# Editing a minibinder against TsaE

The target is the tRNA threonylcarbamoyladenosine biosynthesis protein TsaE, from Epsilonproteobacteria.

Target sequence: MREFRLQLNNLNPLFEYLDTILKPHSITMLQGDLASGKTTLVREYLKFKNIDENVTSPTFSLYHEYKNGIFHYDIYNKELNEILELGFLELFEQDGIHFVEWGDDRLIKILKSYGFFVVVVTIEPKDDCRVYKVSHE

Starting binder sequence: NSPLARREAEQLKLKFGEARREAKTERARRIADFMMLIVEELNDGELERAYERFKDIPVESLARRLDQ

Computed backbone of the complex, before any changes:
């Protein structure tokens, strides 16, 4: 597990580390309360990769595919069985980098049991920074 | 899980297992395996809703849907 204490406008240390561990079909689970910075992390990652696209939470569209195979999901309003019915397994199996907002520990367990490489990024806001905890197995 | 929910979970796993055996593609077999993993993690309310969705789908029809 790695821990990063960063400002929102300087996430490059986190992204440089993520790029050393992410693989095709890797699933990055973003965990944190509302307004913790999950969507901002995805937006800043696209900037880090020099991808000029607008990033908003895909809460109502469920997912969005950005250039260069970056997928962004928001499953806040979805039950676990609905994720399968909407074809998310097939999406997760596509080559690329996948960011999932609001995935819970049950989904993490299922994805790992199925054989995905799952990276969990927990975001905890503090008074003067955010703490990013990165775990994978 | 309640006794009813455990029974619903058992019936769902049996149905997806049978659909797995009927599946014609490796993709459909993987989907069936994933569904069985999901069933293991559902709470009582989720199991009830999932059971209501799938209970009346014949295994052969379910297998065909997974193959698509």
């Amino acid at each position: 597990m790695r821990e990063f204490r960063l400002q929102l406008n300087n996430l490059n240390p986190l992204f440089e580390y993520l790029d050393t561990i992410l693989k095709p079909h890797s699933i990055t689970m973003l965990q944190g309360d509302l307004a913790s910075g999950k969507t901002t992390l995805v937006r800043e990652y696209l900037k880090f990769k020099n991808i000029d696209e607008n990033v908003t939470s895909p809460t109502f569209s469920l997912y969005h595919e950005y250039k260069n195979g970056i997928f962004h999901y928001d499953i806040y309003n979805k039950e676990l069985n609905e994720i399968l019915e909407l074809g998310f397994l097939e999406l997760f199996e596509q080559d690329g980098i996948h960011f999932v907002e609001w995935g819970d520990d049950r989904l993490i367990k299922i994805l790992k049991s199925y054989g995905f490489f799952v990276v969990v990024v927990t975001i905890e806001p503090k008074d003067d920074c955010r703490v990013y905890k990165v775990s994978h197995e | 899980n309640s006794p009813l929910a455990r029974r619903e979970a058992e019936q769902l796993k049996l149905k997806f297992g049978e659909a797995r055996r009927e599946a014609k593609t490796e993709r459909a077999r993987r989907i069936a395996d994933f569904m069985m993993l999901i069933v293991e993690e559902l709470n009582d309310g989720e199991l009830e809703r999932a059971y209501e969705r799938f209970k009346d789908i014949p295994v052969e029809s379910l297998a065909r849907r997974l193959d698509q």

However plausible they look, all structures and binding effects here are computed, not measured.

## 1. Threonine in place of Ile31

The first mutant puts threonine in place of Ile31, a residue on the binder's second helix that only grazes the target's Leu84, Leu89 and Glu90. It ranks about level with the starting design, which remains the template, the best design so far on which each edit is made. Threonine settles against the target's Leu84, and the smaller side chain seems sufficient here.

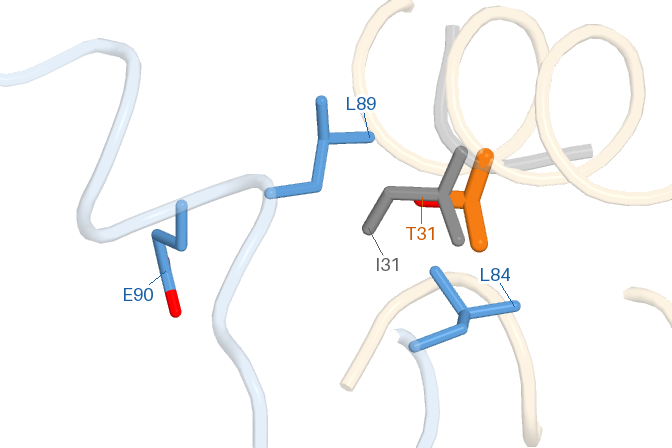
Threonine (orange) in place of Ile31 (gray), with the target's Leu84, Leu89 and Glu90 in blue. The close-ups each come from a single predicted structure, whose polar contacts are dashed; the text counts only contacts that most of the models share.

## 2. Aspartate in place of Leu37

Farther along that helix, Leu37 rests against the target's Ser113 and Tyr114. With aspartate in its place, the mutant is far less likely to bind, by the model, and is set aside. No reliable pose emerges, but a short, charged side chain is probably a poor substitute for leucine beside an aromatic ring.

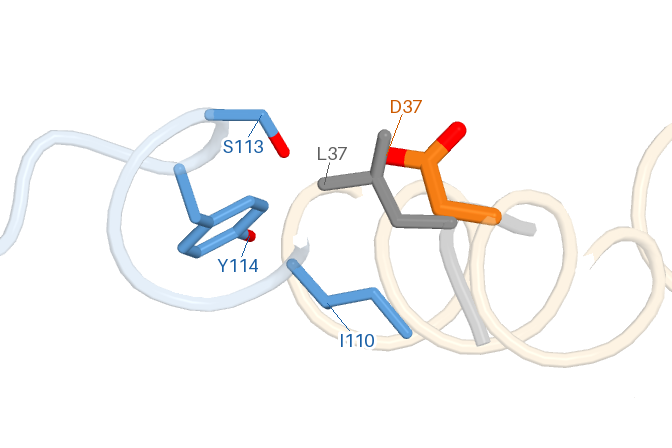
Aspartate in place of Leu37, with the target's Ile110, Ser113 and Tyr114.

## 3. Arginine in place of Phe54

On the binder's third helix, Phe54 just brushes the target's Glu85. Arginine in its place leaves the ranking essentially unchanged, so the template stands. The arginine forms a salt bridge with Glu85, and the binder's Arg53 gains a hydrogen bond to the target's Asn81. These polar contacts may only repay the cost of pulling their partners away from water.

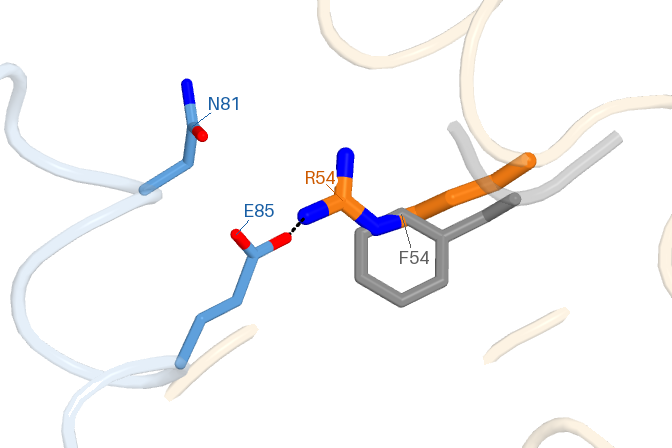
Arginine in place of Phe54, with the target's Asn81 and Glu85.

## 4. Asparagine in place of Glu46

This edit puts neutral asparagine in place of Glu46, a third-helix residue that forms a salt bridge with the target's Arg106. The mutant ranks far worse, and glutamate stays. The model cannot place this binder with confidence, though the lost charge pairing is a likely cause of the drop.

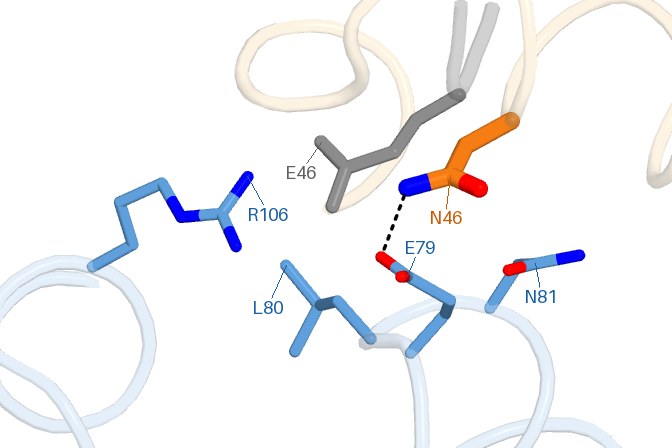
Asparagine in place of Glu46, with the target's Glu79, Leu80, Asn81 and Arg106.

## 5. Alanine in place of Arg53

The binder's Arg53 lies against the target's Glu85 and makes a salt bridge with it. Alanine in its place is predicted to boost binding, and this mutant becomes the template.

Alanine still touches Glu85, while contacts change along the binder's second helix. Arg27 trades its salt bridge with the target's Glu90 for a hydrogen bond to that residue's backbone, and Ile31 also settles against Glu90. Removing a long side chain may let the binder seat itself better.

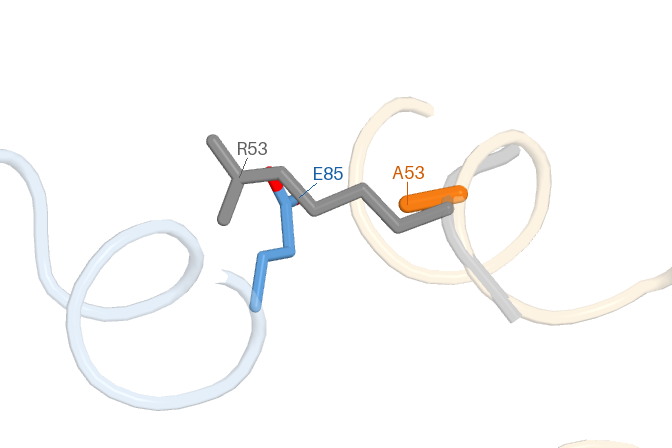
Alanine in place of Arg53 beside the target's Glu85, with the old binder laid onto the new pose.

## 6. Lysine in place of Ile38

On the binder's second helix, Ile38 nestles among the target's Leu80, Leu84, Leu89 and Ile110. A mutant with lysine in its place ranks far lower and is dropped. There is no trustworthy pose to inspect, but burying a charge among these hydrophobic side chains would probably be costly.

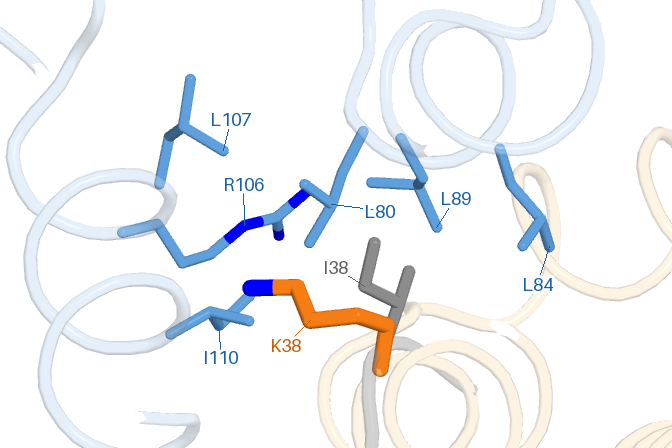
Lysine in place of Ile38, laid onto the earlier design's pose, with target residues including Leu80, Leu84, Leu89 and Ile110.

## 7. Asparagine in place of Phe54

In the current template, Phe54 leans on the target's Leu84 and Glu85. Asparagine in its place is predicted to diminish binding, so phenylalanine stays. The new residue makes no lasting contact with the target, and the pose shifts, undoing several contacts that arrived with Ala53. Asparagine is probably too short and polar to stand in for the ring.

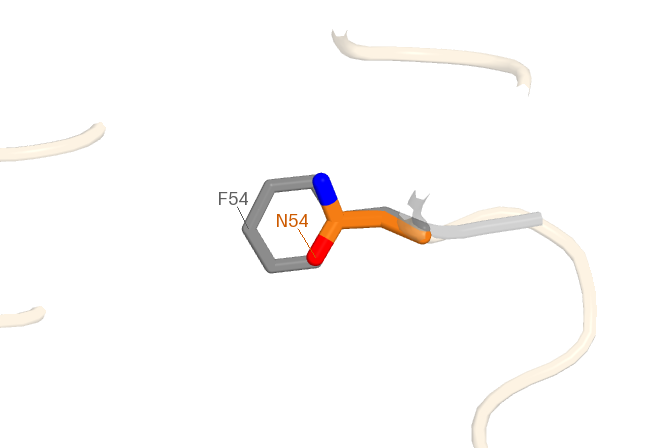
Asparagine in place of Phe54, with the old binder laid onto the new pose and no target residue close enough to draw.

## 8. Arginine in place of Leu37

Here arginine goes in place of Leu37, which now touches the target's Tyr114. The mutant ranks lower and is not kept. Arginine donates a hydrogen bond to the backbone of the target's Ser113, but other contacts disappear, including the salt bridge from the binder's Glu41 to the target's Lys109. With both charges faring worse than leucine, this position appears to prefer hydrophobic packing.

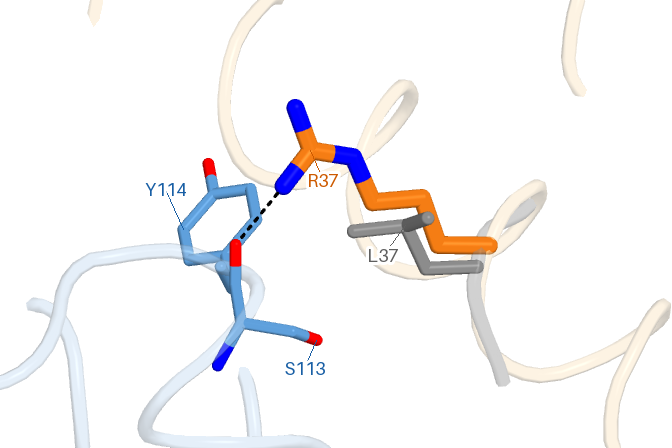
Arginine in place of Leu37, with the target's Ser113 and Tyr114.

## 9. Lysine in place of Phe54

This mutant has lysine in place of Phe54, the ring resting on the target's Leu84 and Glu85. By the model it is much less likely to bind, and the template is unchanged. Lysine makes only glancing contact with Glu85, so the lost packing seems to go uncompensated. Arginine is tolerated in mutant 3, but there it forms a salt bridge, and the ring it replaces is hardly engaged.

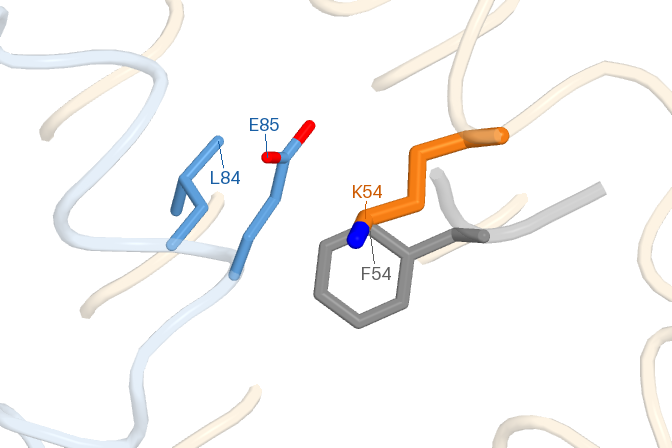
Lysine in place of Phe54, with the target's Leu84 and Glu85.

## 10. Leucine in place of Phe34

The binder's Phe34 reaches from the second helix to the target's Leu89, Ile110, Leu111, Tyr114 and Phe116. With leucine in its place, the mutant ranks higher and takes over as the template.

Leucine keeps all those partners except Ile110. The binder's Arg30 also regains its packing against the target's Tyr114, and the binder's Glu41 recovers a backbone hydrogen bond with the target's Arg106. A smaller hydrophobic residue may let the helix lie more comfortably along this surface.

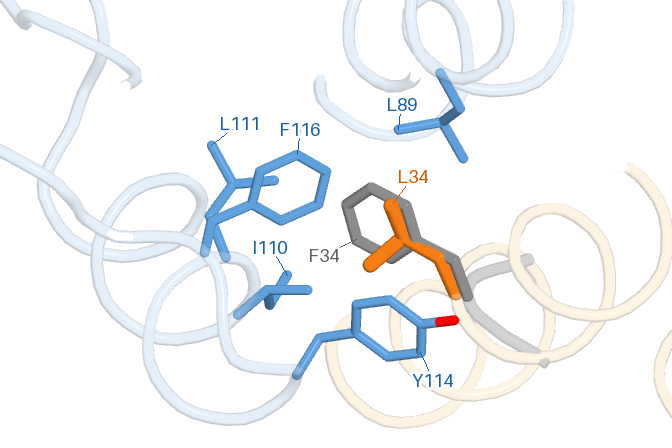
Leucine in place of Phe34, with the target's Leu89, Ile110, Leu111, Tyr114 and Phe116.

## 11. Phenylalanine in place of Leu42

In the loop after the binder's second helix, Leu42 touches the target's Leu80 and Asn81. Phenylalanine in its place makes the design more likely to bind, by the model, and the edit is carried forward. The ring keeps those contacts and extends to the target's Leu84, which the binder's Phe16 now meets too. Fuller coverage of this hydrophobic patch is a plausible reason for the gain.

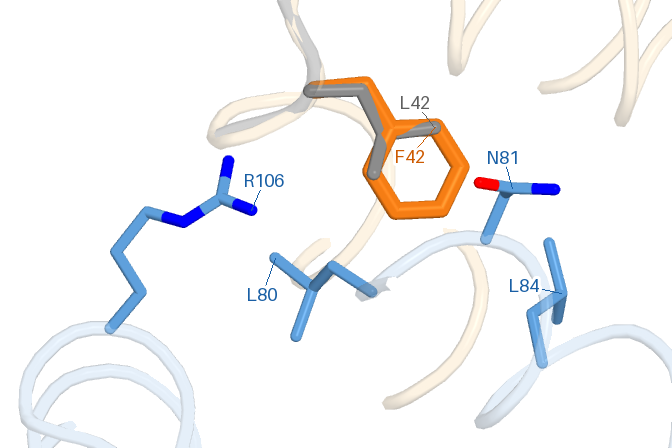
Phenylalanine in place of Leu42, with the target's Leu80, Asn81, Leu84 and Arg106.

## 12. Tyrosine in place of Arg49

Arg49, on the binder's third helix, forms a salt bridge with the target's Glu79. Putting tyrosine in its place is predicted to diminish binding sharply, so the template keeps arginine. The mutant's pose is too uncertain to read, but uncharged tyrosine cannot replace the salt bridge, which may account for the loss.

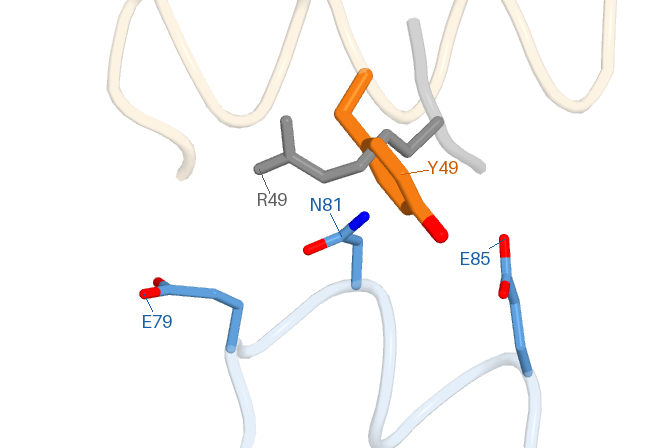
Tyrosine in place of Arg49, with the target's Glu79, Asn81 and Glu85.

## 13. Edits at Ile31, Ile38 and Phe42

This mutant combines threonine in place of Ile31, valine in place of Ile38 and methionine in place of Phe42. In the template, Ile31 touches the target's Glu90 and Glu93. Ile38 meets the target's Leu80, Ile83, Leu84, Leu89 and Ile110, while Phe42 covers its Leu80, Asn81 and Leu84. The combination ranks better and becomes the template.

Threonine now lies against the target's Leu89 and Glu90, valine retains Leu80 and Leu89, and methionine keeps the ring's partners. Less bulk may allow a closer overall fit, but no single edit can take the credit. Only threonine has been tried alone, making little difference in the starting design.

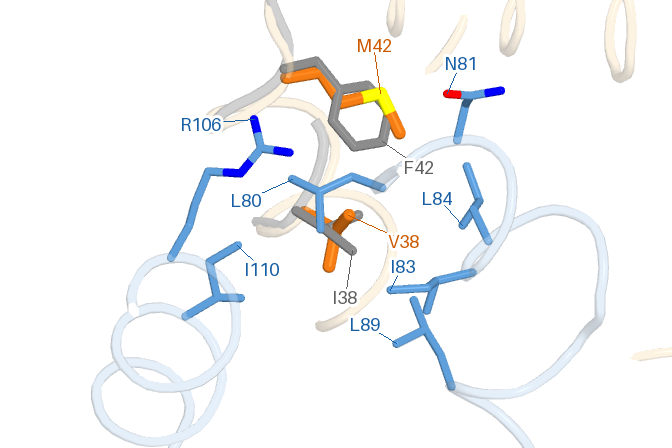
Valine in place of Ile38 and methionine in place of Phe42, with target residues including Leu80, Asn81, Leu84 and Leu89.

## 14. Methionine in place of Arg65

From the binder's fourth helix, Arg65 makes a salt bridge with the target's Glu90 and a hydrogen bond to the backbone of its Leu84. Methionine in its place ranks worse and is not adopted. It finds no stable contact with the target, presumably because it has neither arginine's charge nor its hydrogen bond donors.

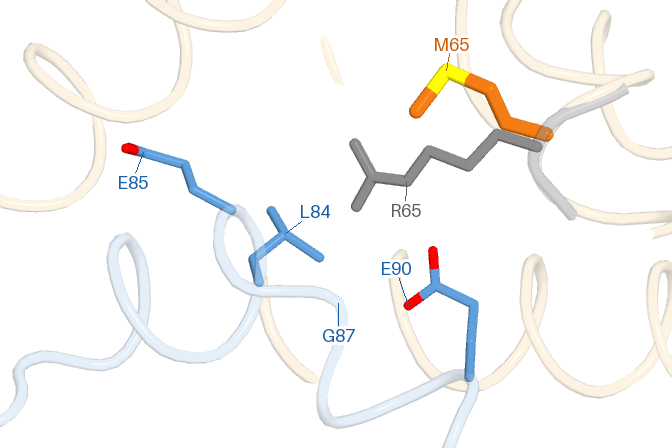
Methionine in place of Arg65, with the target's Leu84, Glu85, Gly87 and Glu90.

## 15. Histidine in place of Glu41

The binder's Glu41 forms a salt bridge with the target's Lys109, touches its Ile110 and shares a backbone hydrogen bond with its Arg106. With histidine in its place, the mutant is about as likely to bind, by the model, and the template stays. Histidine preserves everything but the salt bridge, suggesting that this particular charge pair adds little.

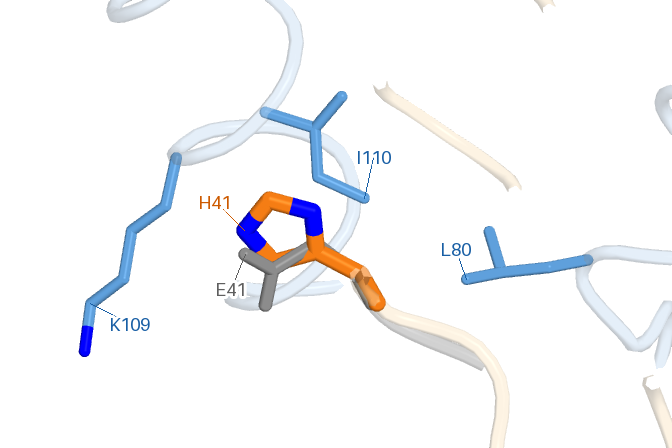
Histidine in place of Glu41, with the target's Leu80, Lys109 and Ile110.

## 16. Tyrosine in place of Phe54

Tyrosine in place of Phe54 adds a hydroxyl to the ring that sits against the target's Leu84 and Glu85. The mutant ranks about the same, so phenylalanine is retained. Tyrosine still packs against Leu84 and hydrogen bonds to its backbone, while the binder's Arg65 loses its own bond there. Exchanging one donor for another may be an even trade.

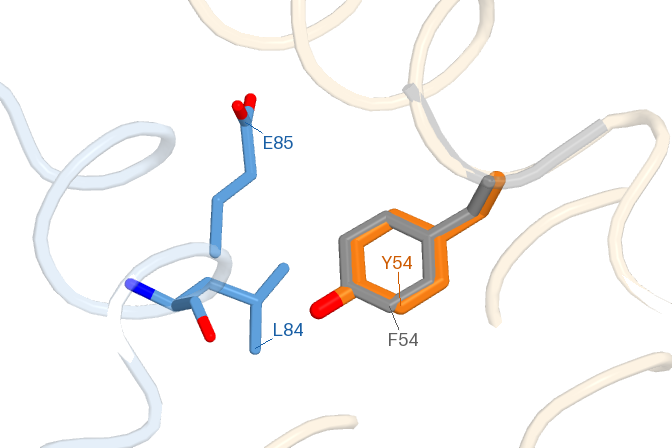
Tyrosine in place of Phe54, with the target's Leu84 and Glu85.

## 17. Phenylalanine in place of Thr31

The binder's Thr31 sits against the target's Leu89 and Glu90. With phenylalanine in its place, the mutant ranks far lower and is discarded. The ring keeps those contacts and adds the target's Glu93, but the binder's Met35 and Met42 lose touch with the target's Leu89 and Leu84, respectively. Other contacts are gained, so these changes do not clearly explain so large a drop. The ring may be too bulky for a site that accepts threonine and isoleucine.

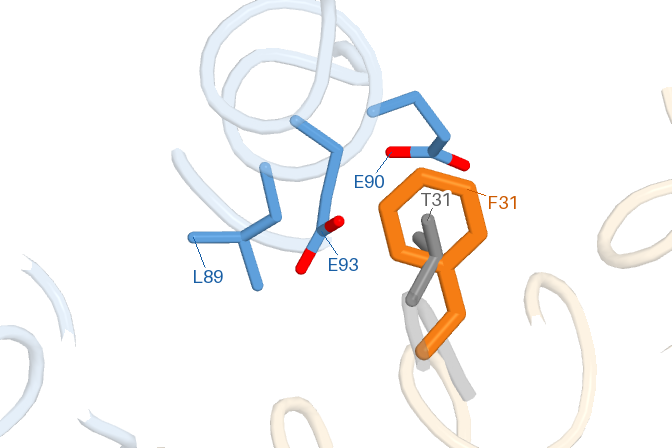
Phenylalanine in place of Thr31, with the target's Leu89, Glu90 and Glu93.

## The resulting design

Mutant 13 is the best overall, ranking far higher than the starting design, and its interface is predicted with confidence. It differs from the start at Thr31, Leu34, Val38, Met42 and Ala53.

Final binder sequence: NSPLARREAEQLKLKFGEARREAKTERARRTADLMMLVVEEMNDGELERAYEAFKDIPVESLARRLDQ

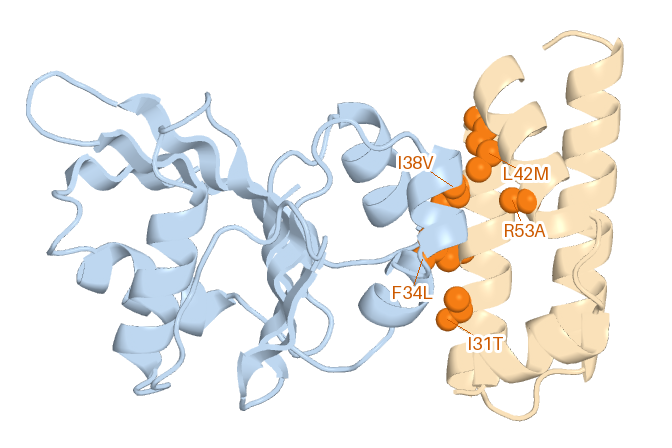
The whole final complex, with the target pale blue, the binder pale orange and side chains that differ from the start as orange spheres.

## What TsaE wants from a binder

The predictions favor a hydrophobic face on the binder's second helix and the following loop. Leu34, Met35, Leu37, Val38 and Met42 together cover the target's Leu80, Leu84, Leu89, Ile110, Tyr114 and Phe116. Size matters site by site: position 34 prefers leucine to phenylalanine, position 42 accommodates phenylalanine or methionine, and position 31 suits threonine or isoleucine. On the third helix, the favored pairing is a small residue at 53 with an aromatic ring at 54.

Around that core, the model favors keeping the binder's Glu46, Arg49 and Arg65, which pair with the target's Arg106, Glu79 and Glu90, respectively. The salt bridges from binder positions 41 and 53 appear dispensable. The predictions argue against a charge at 37, lysine at 38, a bulky ring at 31, and asparagine or lysine at 54 once the ring there is packed against the target.